# Replacements in an antibody Fv modelled against factor XI

The target was an Apple domain of human coagulation factor XI, a protein of the blood-clotting cascade. The site comprised a helix, the strand and loop leading into it, and neighbouring surface extending to the domain's C-terminus.

Target sequence: CVTQLLKDTCFEGGDITTVFTPSAKYCQVVCTYHPRCLLFTFTAESPSEDPTRWFTCVLKDSVTETLPRVNRTAAISGYSFKQC

Starting Fv: VH: QVQLVESGGGVVRPGRSLRLSCAASGFTVSSNYMNWVRQAPGKGLEWVAYIIGGSNNKYYRDSVKGRFTISRDDSKNTLYLQMNSLRTEDTAVYYCARNNLHLNSRGFYILLMDVWGLGTTVTVSS VL: DIVMTQSPLSLSVTPGEPASISCRSSQSLEDDSGFVELDWYLQKPGHSPQLLIYLGSNRFSGVPDRFSGSGSGTEYTLKISRVEAEDVGVYYCMQNLELPPTFGQGTKLEIK

Structure prediction before any mutation:
């Protein structure tokens, strides 16, 4: 069961939809409640990011329940609590 | 109309067990974080436990771990707190409360403890 | 556990006058994104608690605009610009940054 948040990490692909949340913690809750979401990537407020991307919570799914990871400052990724 | 109604409180001796119920209406218990919060006579609020909506992940305050079990019955839309090995310091009014996902006016999803039940009283004494 | 300390523990206010309640935390309540995980509740006499302010400064739905919250780091304040009779009760701050969520000890507001 993977409930830890992955700092400076972005999952590639699998996008379902994007919503706004105050933090990665809240993004994880939204993903958990969403019927299809298994993983997510949240973008924090950062001078290195376009302001339109701040506080975005990208909900994702994948048939393998995994996605490639890339390093990205201010991105925080994680998994739905459903996978527990 | 959203409502939470607790029941199952009573007077018991130390070492005994009680099971509290929290019947929900106007929303689905399994789709929300559900909490138990207690208030000892003349004292402030103390969080006890929650169960995460959409899963069976549960968390407890240290003083009740191993003695209390939070659970829900989705078919009855009801939250439970099984309290075993009760101690005098467990004497309190027990509230159930919902953490609900809200979309605020600025477009953010936020998690708020927005609805509380009426409370049920547990007294543990010799 | 994060310790939440409120002051004053009791206050008595003339109707129409302002009130201010302080809440101090044993560590910063700011999360990694800069949001503060601090909520305020009111428990009216004979009732269960009700949410007033969330994330430091945001009024919950239906809460009058005479209530305002502010603060950062370890110090937070709830203000009532003009106290009304319906505002009597006990006010609690709560942190939700770390488990377990913890409350302040409460501030009782009464009308003179």
């Amino acid at each position: 069961c993977v409930t830890q948040l992955l700092k400076d990490t972005c999952f590639e692909g699998g996008d379902i939809t994007t919503v706004f949340t105050p933090s990665a913690k809240y993004c994880q809750v939204v993903c958990t409640y969403h019927p299809r979401c298994l993983l997510f990537t949240f973008t924090a407020e950062s001078p290195s990011e376009d302001p339109t991307r701040w506080f975005t919570c990208v909900l994702k799914d994948s048939v393998t329940e995994t996605l490639p990871r890339v390093n990205r400052t201010a991105a925080i990724s994680g998994y739905s609590f459903k996978q527990c | 109309q959203v409502q939470l109604v607790e029941s199952g409180g009573g007077v018991v001796r130390p070492g005994r067990s009680l099971r509290l119920s929290c019947a929900a209406s106007g929303f689905t218990v399994s789709s929300n974080y559900m909490n138990w919060v207690r208030q000892a006579p003349g004292k402030g609020l103390e969080w006890v436990a929650y169960i995460i909506g959409g899963s069976n992940n549960k968390y407890y305050r240290d003083s009740v771990k191993g003695r209390f079990t939070i659970s829900r019955d989705d078919s009855k839309n009801t939250l439970y707190l099984q309290m075993n090995s009760l101690r005098t310091e467990d004497t309190a009014v027990y509230y159930c409360a919902r953490n609900n996902l809200h979309l605020n006016s600025r477009g953010f999803y936020i998690l708020l403890m927005d609805v509380w039940g009426l409370g049920t009283t547990v007294t543990v004494s010799s | 556990d994060i310790v939440m300390t409120q002051s004053p523990l009791s206050l008595s206010v003339t109707p129409g006058e302002p009130a201010s309640i302080s809440c101090r935390s044993s560590q910063s309540l700011e999360d990694d994104s800069g949001f503060v995980e601090l909520d305020w509740y009111l428990q009216k006499p004979g009732h269960s608690p009700q949410l007033l302010i969330y994330l430091g400064s945001n009024r919950f739905s239906g809460v009058p605009d005479r209530f305002s919250g502010s603060g950062s780091g370890t110090e937070y304040t709830l203000k009532i610009s003009r106290v009304e009779a319906e505002d009597v009760g006990v006010y609690y701050c709560m942190q939700n940054l770390e488990l377990p969520p913890t409350f302040g000890q409460g501030t009782k507001l009464e009308i003179k």

All structures were predicted, and every binding outcome was inferred from them rather than measured. Numbering is sequential along each chain. Binder residues carry the prefix VH or VL, and unprefixed residues are the target's.

Initially, CDR-H3 lay against Val19 to Pro22 and the helix face bearing Tyr26, Val29, Val30 and Tyr33. CDR-H2 met Phe81, while VL touched Pro22, Lys25, Tyr26 and Phe55. Each trial modified the reference, the best design up to that point.

## Trial 1: VL D32E, N96D and P101Y

VL Asn96 made a backbone hydrogen bond with Lys25, whereas VL Asp32 and VL Pro101 had no persistent contacts. In the prediction, these replacements left binding as it was, and they were not kept. The longer VL Glu32 reached Ser23, Phe42, Ile76 and the Ala24 backbone, and VL Asp96 retained the bond. VL Tyr101 stayed unengaged, and VH Tyr33 stopped packing against the target's Tyr33.

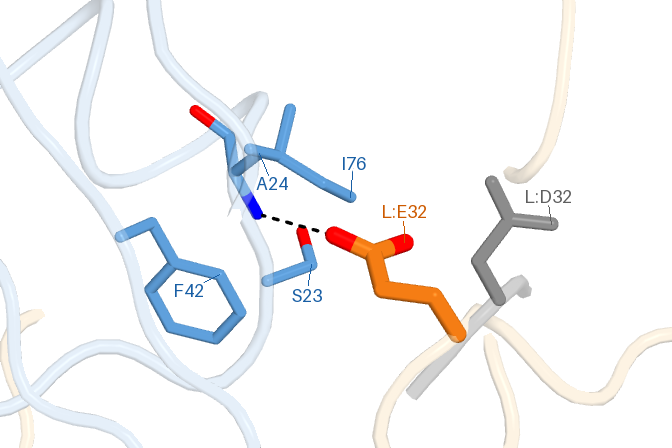
VL D32E beside Ser23, Ala24, Phe42 and Ile76, with the old side chain gray, the new one orange and target residues blue. Dashes in these pictures mark polar contacts in a single prediction; the text counts only contacts that most of the models share.

## Trial 2: VH G53L

VH Gly53 only grazed Thr32 and Tyr33. The variant's predicted binding far outperformed the reference, which it replaced. Leucine packed against both residues, and Tyr33 gained contacts with VH Asn32 and VH Leu111 while losing a backbone hydrogen bond with VH Tyr33. A hydrophobic side chain probably filled space that glycine had left empty beside the helix.

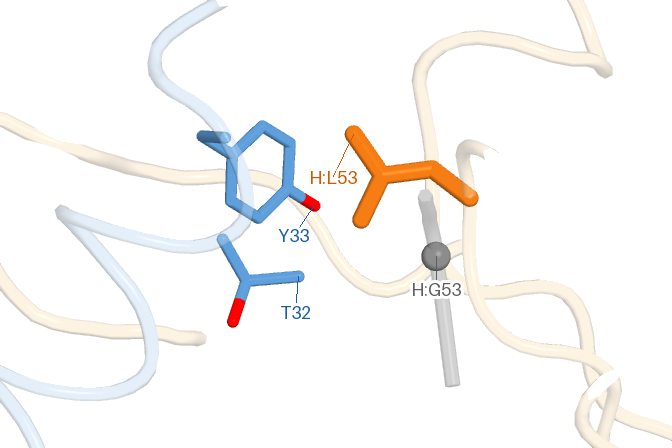
VH G53L beside Thr32 and Tyr33.

## Trial 3: VH I110V and VL D32E

VH Ile110 rested on Pro22, and VL Asp32 lacked a stable partner. The pair was predicted to be neutral for binding and was not retained. Valine still covered Pro22, suggesting that isoleucine's extra carbon was dispensable. Glutamate again reached Ser23, Ala24 and Ile76 without evident benefit.

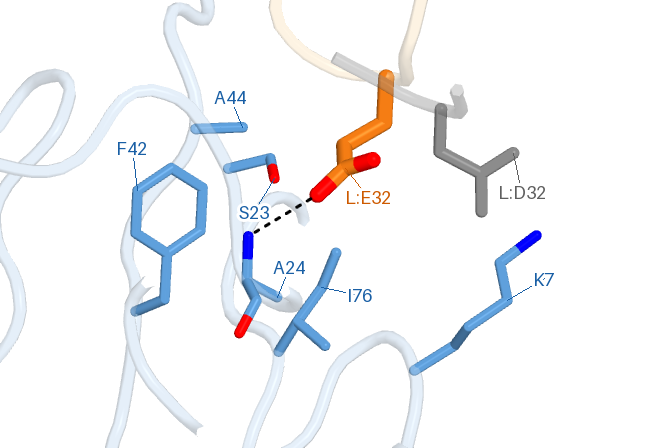
VL D32E with Ser23, Ala24, Ile76 and nearby target residues.

## Trial 4: VH I110M and L111S, VL D31L

VH Ile110 touched Pro22, VH Leu111 lay against Tyr26, Val29 and Tyr33, and VL Asp31 brushed Ser23. The replacements weakened predicted binding and were discarded. Methionine shifted to Tyr26 and VL Leu31 met Pro22 and Ser23, but serine scarcely reached the helix. Lost hydrophobic cover there was a plausible cause, although it was not isolated.

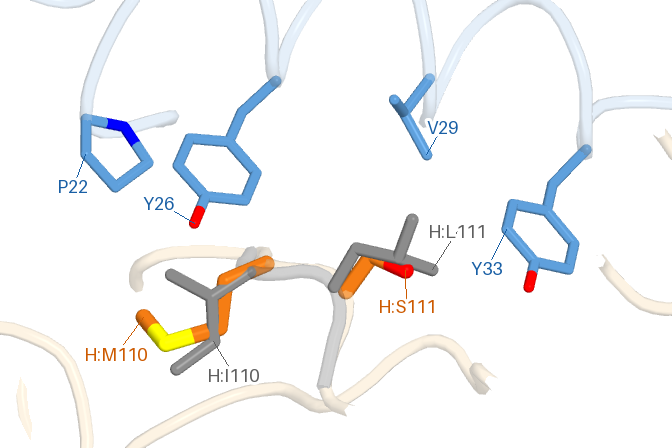
VH L111S and I110M with Pro22, Tyr26, Val29 and Tyr33.

## Trial 5: VH N57V and F108E, VL S33A

VH Asn57 contacted Cys84, VL Ser33 contacted Ser23, and VH Phe108 sat among Phe20, Thr21, Pro22 and Phe55. The resulting binder was predicted to grip far less firmly, so the reference stood. It could not be placed reliably on the target. Putting a carboxylate into a largely nonpolar patch was the likeliest problem, though the other replacements may have contributed.

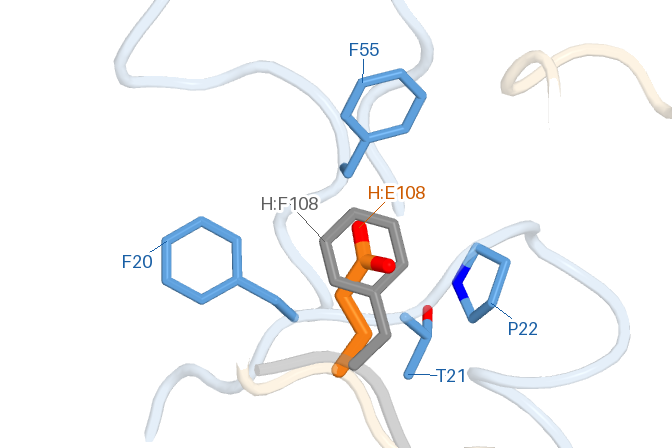
VH F108E with Phe20, Thr21, Pro22 and Phe55.

## Trial 6: VH G54R and N57Q

VH Gly54 had no lasting contact, and VH Asn57 lay against Cys84. As modelled, these replacements strengthened binding, and both were carried forward. Arginine hydrogen-bonded to the backbone of Thr32 and Tyr33, while glutamine bonded to that of Phe81 and still touched Cys84. Helix ends expose carbonyl oxygens, which may have suited a long hydrogen-bond donor such as arginine.

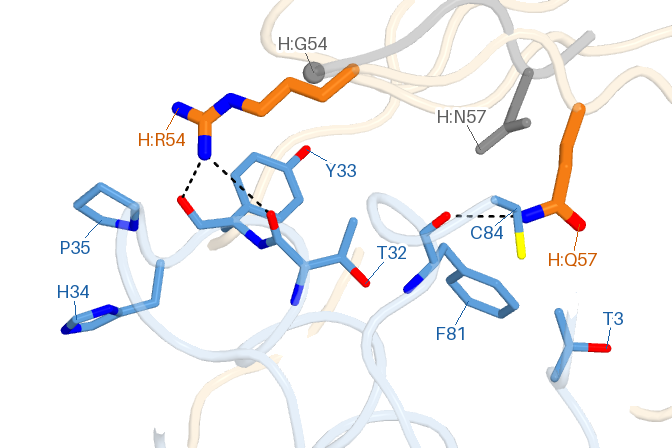
VH N57Q and G54R with Thr32, Tyr33, Phe81, Cys84 and their neighbours.

## Trial 7: VH S31D and Y33N, VL D32E

VH Ser31 skimmed the target's Tyr33, VH Tyr33 packed against that residue and Val29, and VL Asp32 remained unengaged. The variant slightly outperformed the reference in predicted binding and succeeded it. VH Asp31 now lay against Tyr33, and VL Glu32 met Ser23 and the Ala24 backbone. The smaller VH Asn33 nearly vacated Val29, which VH Leu53 took up. This repacking may explain the small gain, but no single replacement could be credited.

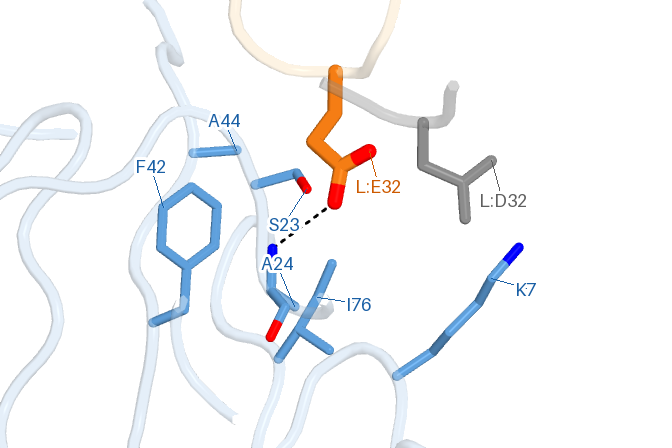
VL D32E near Ser23, Ala24, Ala44 and Ile76.

## Trial 8: VH N56P and Y109Q

VH Asn56 hardly reached Cys84, while VH Tyr109 covered Val19 and Val30 and paired its backbone with that of Phe20. The replacements were predicted to be highly detrimental and were dropped. Proline packed against Cys84 and glutamine kept tyrosine's partners, although VH Leu53 lost Val29 and VL Asn96 lost Lys25. The contacts explained so large a loss poorly. Glutamine may have buried the valines less well, or proline may have distorted CDR-H2.

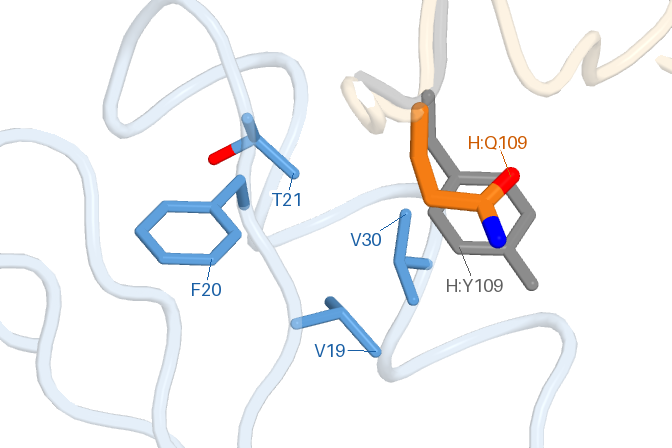
VH Y109Q with Val19, Phe20, Thr21 and Val30.

## Trial 9: VH L101M and Y109W, VL E32L

VH Leu101 touched Val30 and Tyr33, VH Tyr109 engaged Val19, Phe20 and Val30, and VL Glu32 met Ser23 and Ala24. The replacements left predicted binding essentially unchanged and were not adopted. Methionine added Val29, tryptophan preserved tyrosine's contacts, and VL Leu32 lost those of glutamate. Both VH positions apparently tolerated another large, hydrophobic side chain.

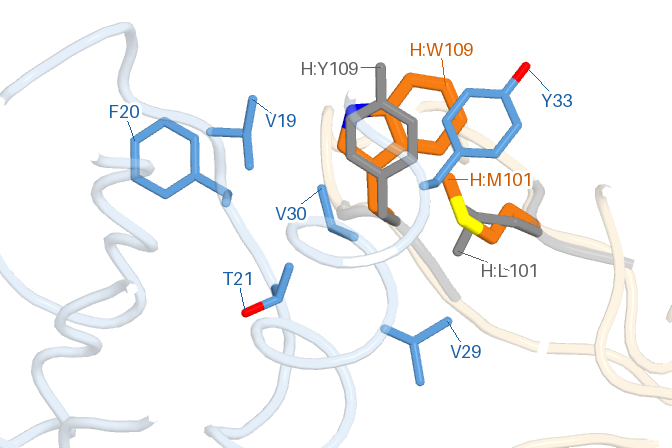
VH Y109W and L101M with Val19, Phe20, Val29, Val30 and Tyr33.

## Trial 10: VH L53N and L111K

VH Leu53 covered Val29, Thr32 and Tyr33, and VH Leu111 covered Tyr26 and Val29. This binder was expected to hold the target far less firmly and was rejected. No dependable arrangement of the complex emerged. Burying an amide and a charge against the nonpolar helix face was probably costly, though their effects could not be separated.

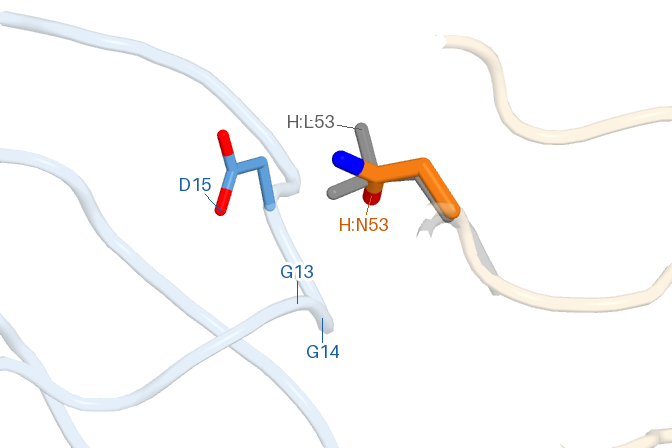
VH L53N, with the earlier binder superposed on the new pose, near Gly13, Gly14 and Asp15.

## Trial 11: VH I52S

VH Ile52 leaned on Phe81. By prediction, this replacement left binding about as it was, and isoleucine stayed. Serine still touched Phe81, suggesting that this contact did not depend on hydrophobic bulk.

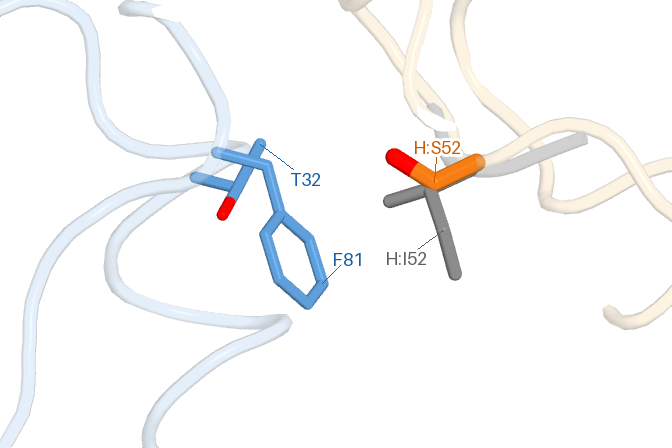
VH I52S beside Thr32 and Phe81.

## Trial 12: VH L53G and R54G

VH Leu53 packed against Val29, Thr32 and Tyr33, while VH Arg54 lay against Tyr33 and bonded to its backbone. The variant's computed binding fell far below that of the reference, which was retained. Both glycines made only glancing contacts, and VH Asp31 lost Tyr33. New hydrogen bonds from VH Asn33 to Tyr33 evidently did not compensate, consistent with a need to fill the space beside the helix.

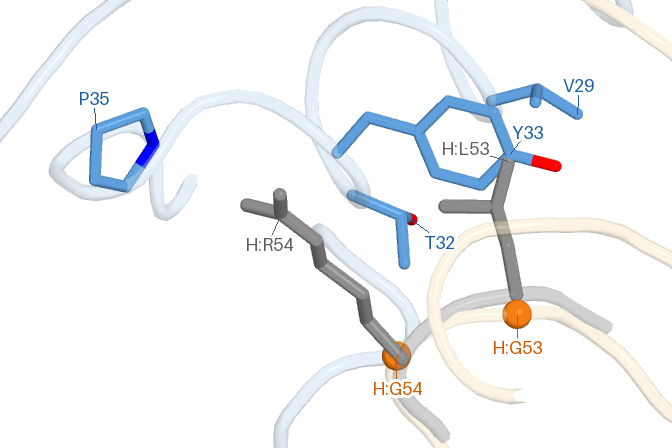
VH R54G and L53G with Val29, Thr32, Tyr33 and Pro35.

## Trial 13: VH Q57N and VL E32L

VH Gln57 touched Thr3 and Phe81, and VL Glu32 engaged Ser23 and Ala24. The pair was likely neutral for predicted binding and was not kept. Asparagine retained only Phe81, and leucine found no regular partner. Both positions therefore seemed peripheral, which pointed indirectly to VH Arg54 as the larger contributor in trial 6.

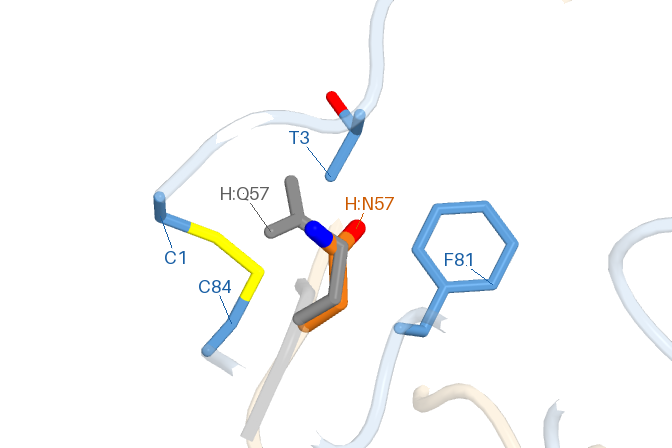
VH Q57N with Cys1, Thr3, Phe81 and Cys84.

## Trial 14: VH N56M and L111V, VL E37F

VH Asn56 grazed Cys84, VH Leu111 covered Tyr26 and Val29, and VL Glu37 packed against and hydrogen-bonded to Tyr26. The replacements weakened modelled binding and were set aside. Methionine formed a backbone bond with Cys84, and valine kept leucine's partners. Phenylalanine met Ser23 and Tyr26 without the hydrogen bond, and VL Asn96 lost its bond to Lys25. Either these polar losses or valine's shorter reach could have been responsible.

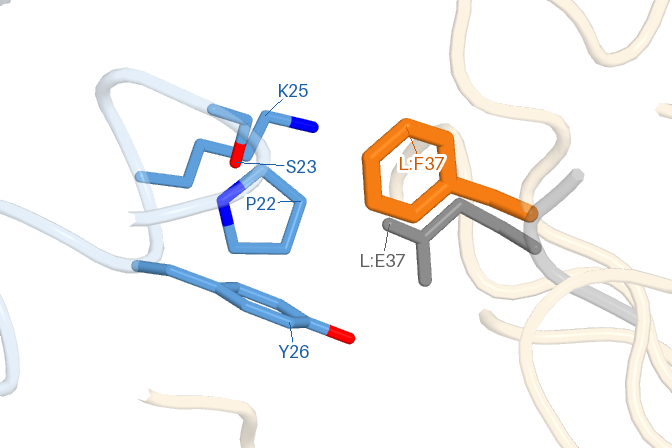
VL E37F with Pro22, Ser23, Lys25 and Tyr26.

## Trial 15: VH S55Y, VL D31M and S33W

VH Ser55 touched Phe81, VL Asp31 touched Ser23, and VL Ser33 touched Phe55. The variant was predicted to grip much less firmly and was discarded. Its placement was too uncertain to assign contacts. Each replacement enlarged a small polar residue, so crowding was a reasonable but unproven explanation.

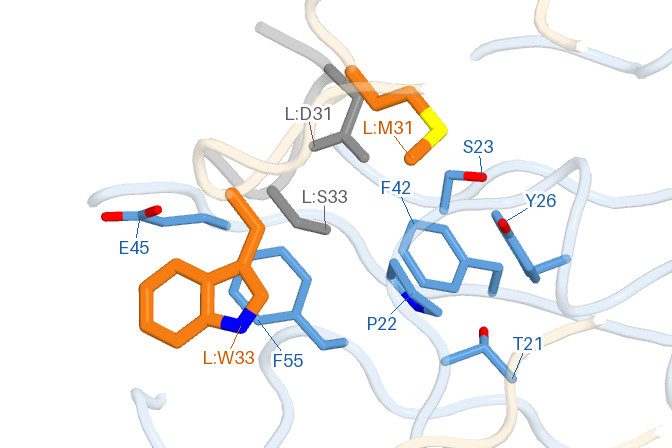
VL S33W and D31M near Pro22, Ser23, Phe42 and Phe55.

## Trial 16: VH I110V, VL V36P and N96D

VH Ile110 rested on Pro22, VL Val36 had no consistent contact, and VL Asn96 made a backbone hydrogen bond with Lys25. In the model, these replacements strengthened binding slightly, and all were kept. Valine preserved the Pro22 contact, which VL Leu55 joined, and proline remained off the target. VL Asp96 added a salt bridge to Lys25. That charge pairing may have helped, but it was absent with the same replacement in trial 1, so it probably depended on context.

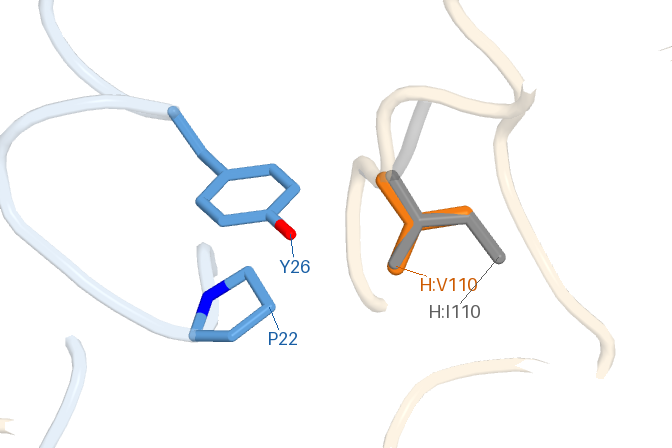
VH I110V beside Pro22 and Tyr26.

## The resulting design and what the target favored

The best design came from trial 16 and was predicted to bind far better than the starting Fv, with a confidently modelled interface. It carried VH S31D, Y33N, G53L, G54R, N57Q and I110V, together with VL D32E, V36P and N96D.

Final Fv: VH: QVQLVESGGGVVRPGRSLRLSCAASGFTVSDNNMNWVRQAPGKGLEWVAYIILRSNQKYYRDSVKGRFTISRDDSKNTLYLQMNSLRTEDTAVYYCARNNLHLNSRGFYVLLMDVWGLGTTVTVSS VL: DIVMTQSPLSLSVTPGEPASISCRSSQSLEDESGFPELDWYLQKPGHSPQLLIYLGSNRFSGVPDRFSGSGSGTEYTLKISRVEAEDVGVYYCMQDLELPPTFGQGTKLEIK

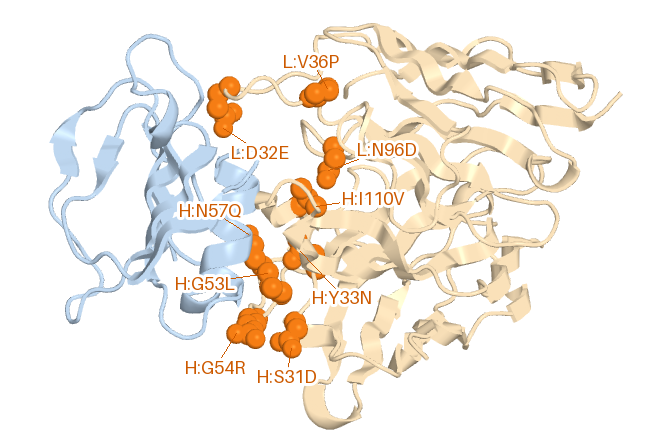
The final complex, with the target pale blue, the binder pale orange and side chains that differ from the start as orange spheres.

The predictions chiefly favored hydrophobic cover along the helix from Tyr26 to Tyr33. The clearest evidence supported leucine at VH 53, with arginine at VH 54 bonding to the adjacent target backbone. Combined replacements suggested keeping leucine at VH 111, leucine or methionine at VH 101, aromatic rings at VH 108 and VH 109, and isoleucine or valine at VH 110. Acidic residues at VL 37 and VL 96 appeared to suit Lys25 and Tyr26, whereas VH 52, VH 57 and VL 32 were tolerant.

The predictions disfavored returning VH 53 and VH 54 to glycine. With less certain attribution, they also disfavored polar or charged replacements at the central hydrophobic positions and bulky groups in place of the small residues at VH 55, VL 31 and VL 33.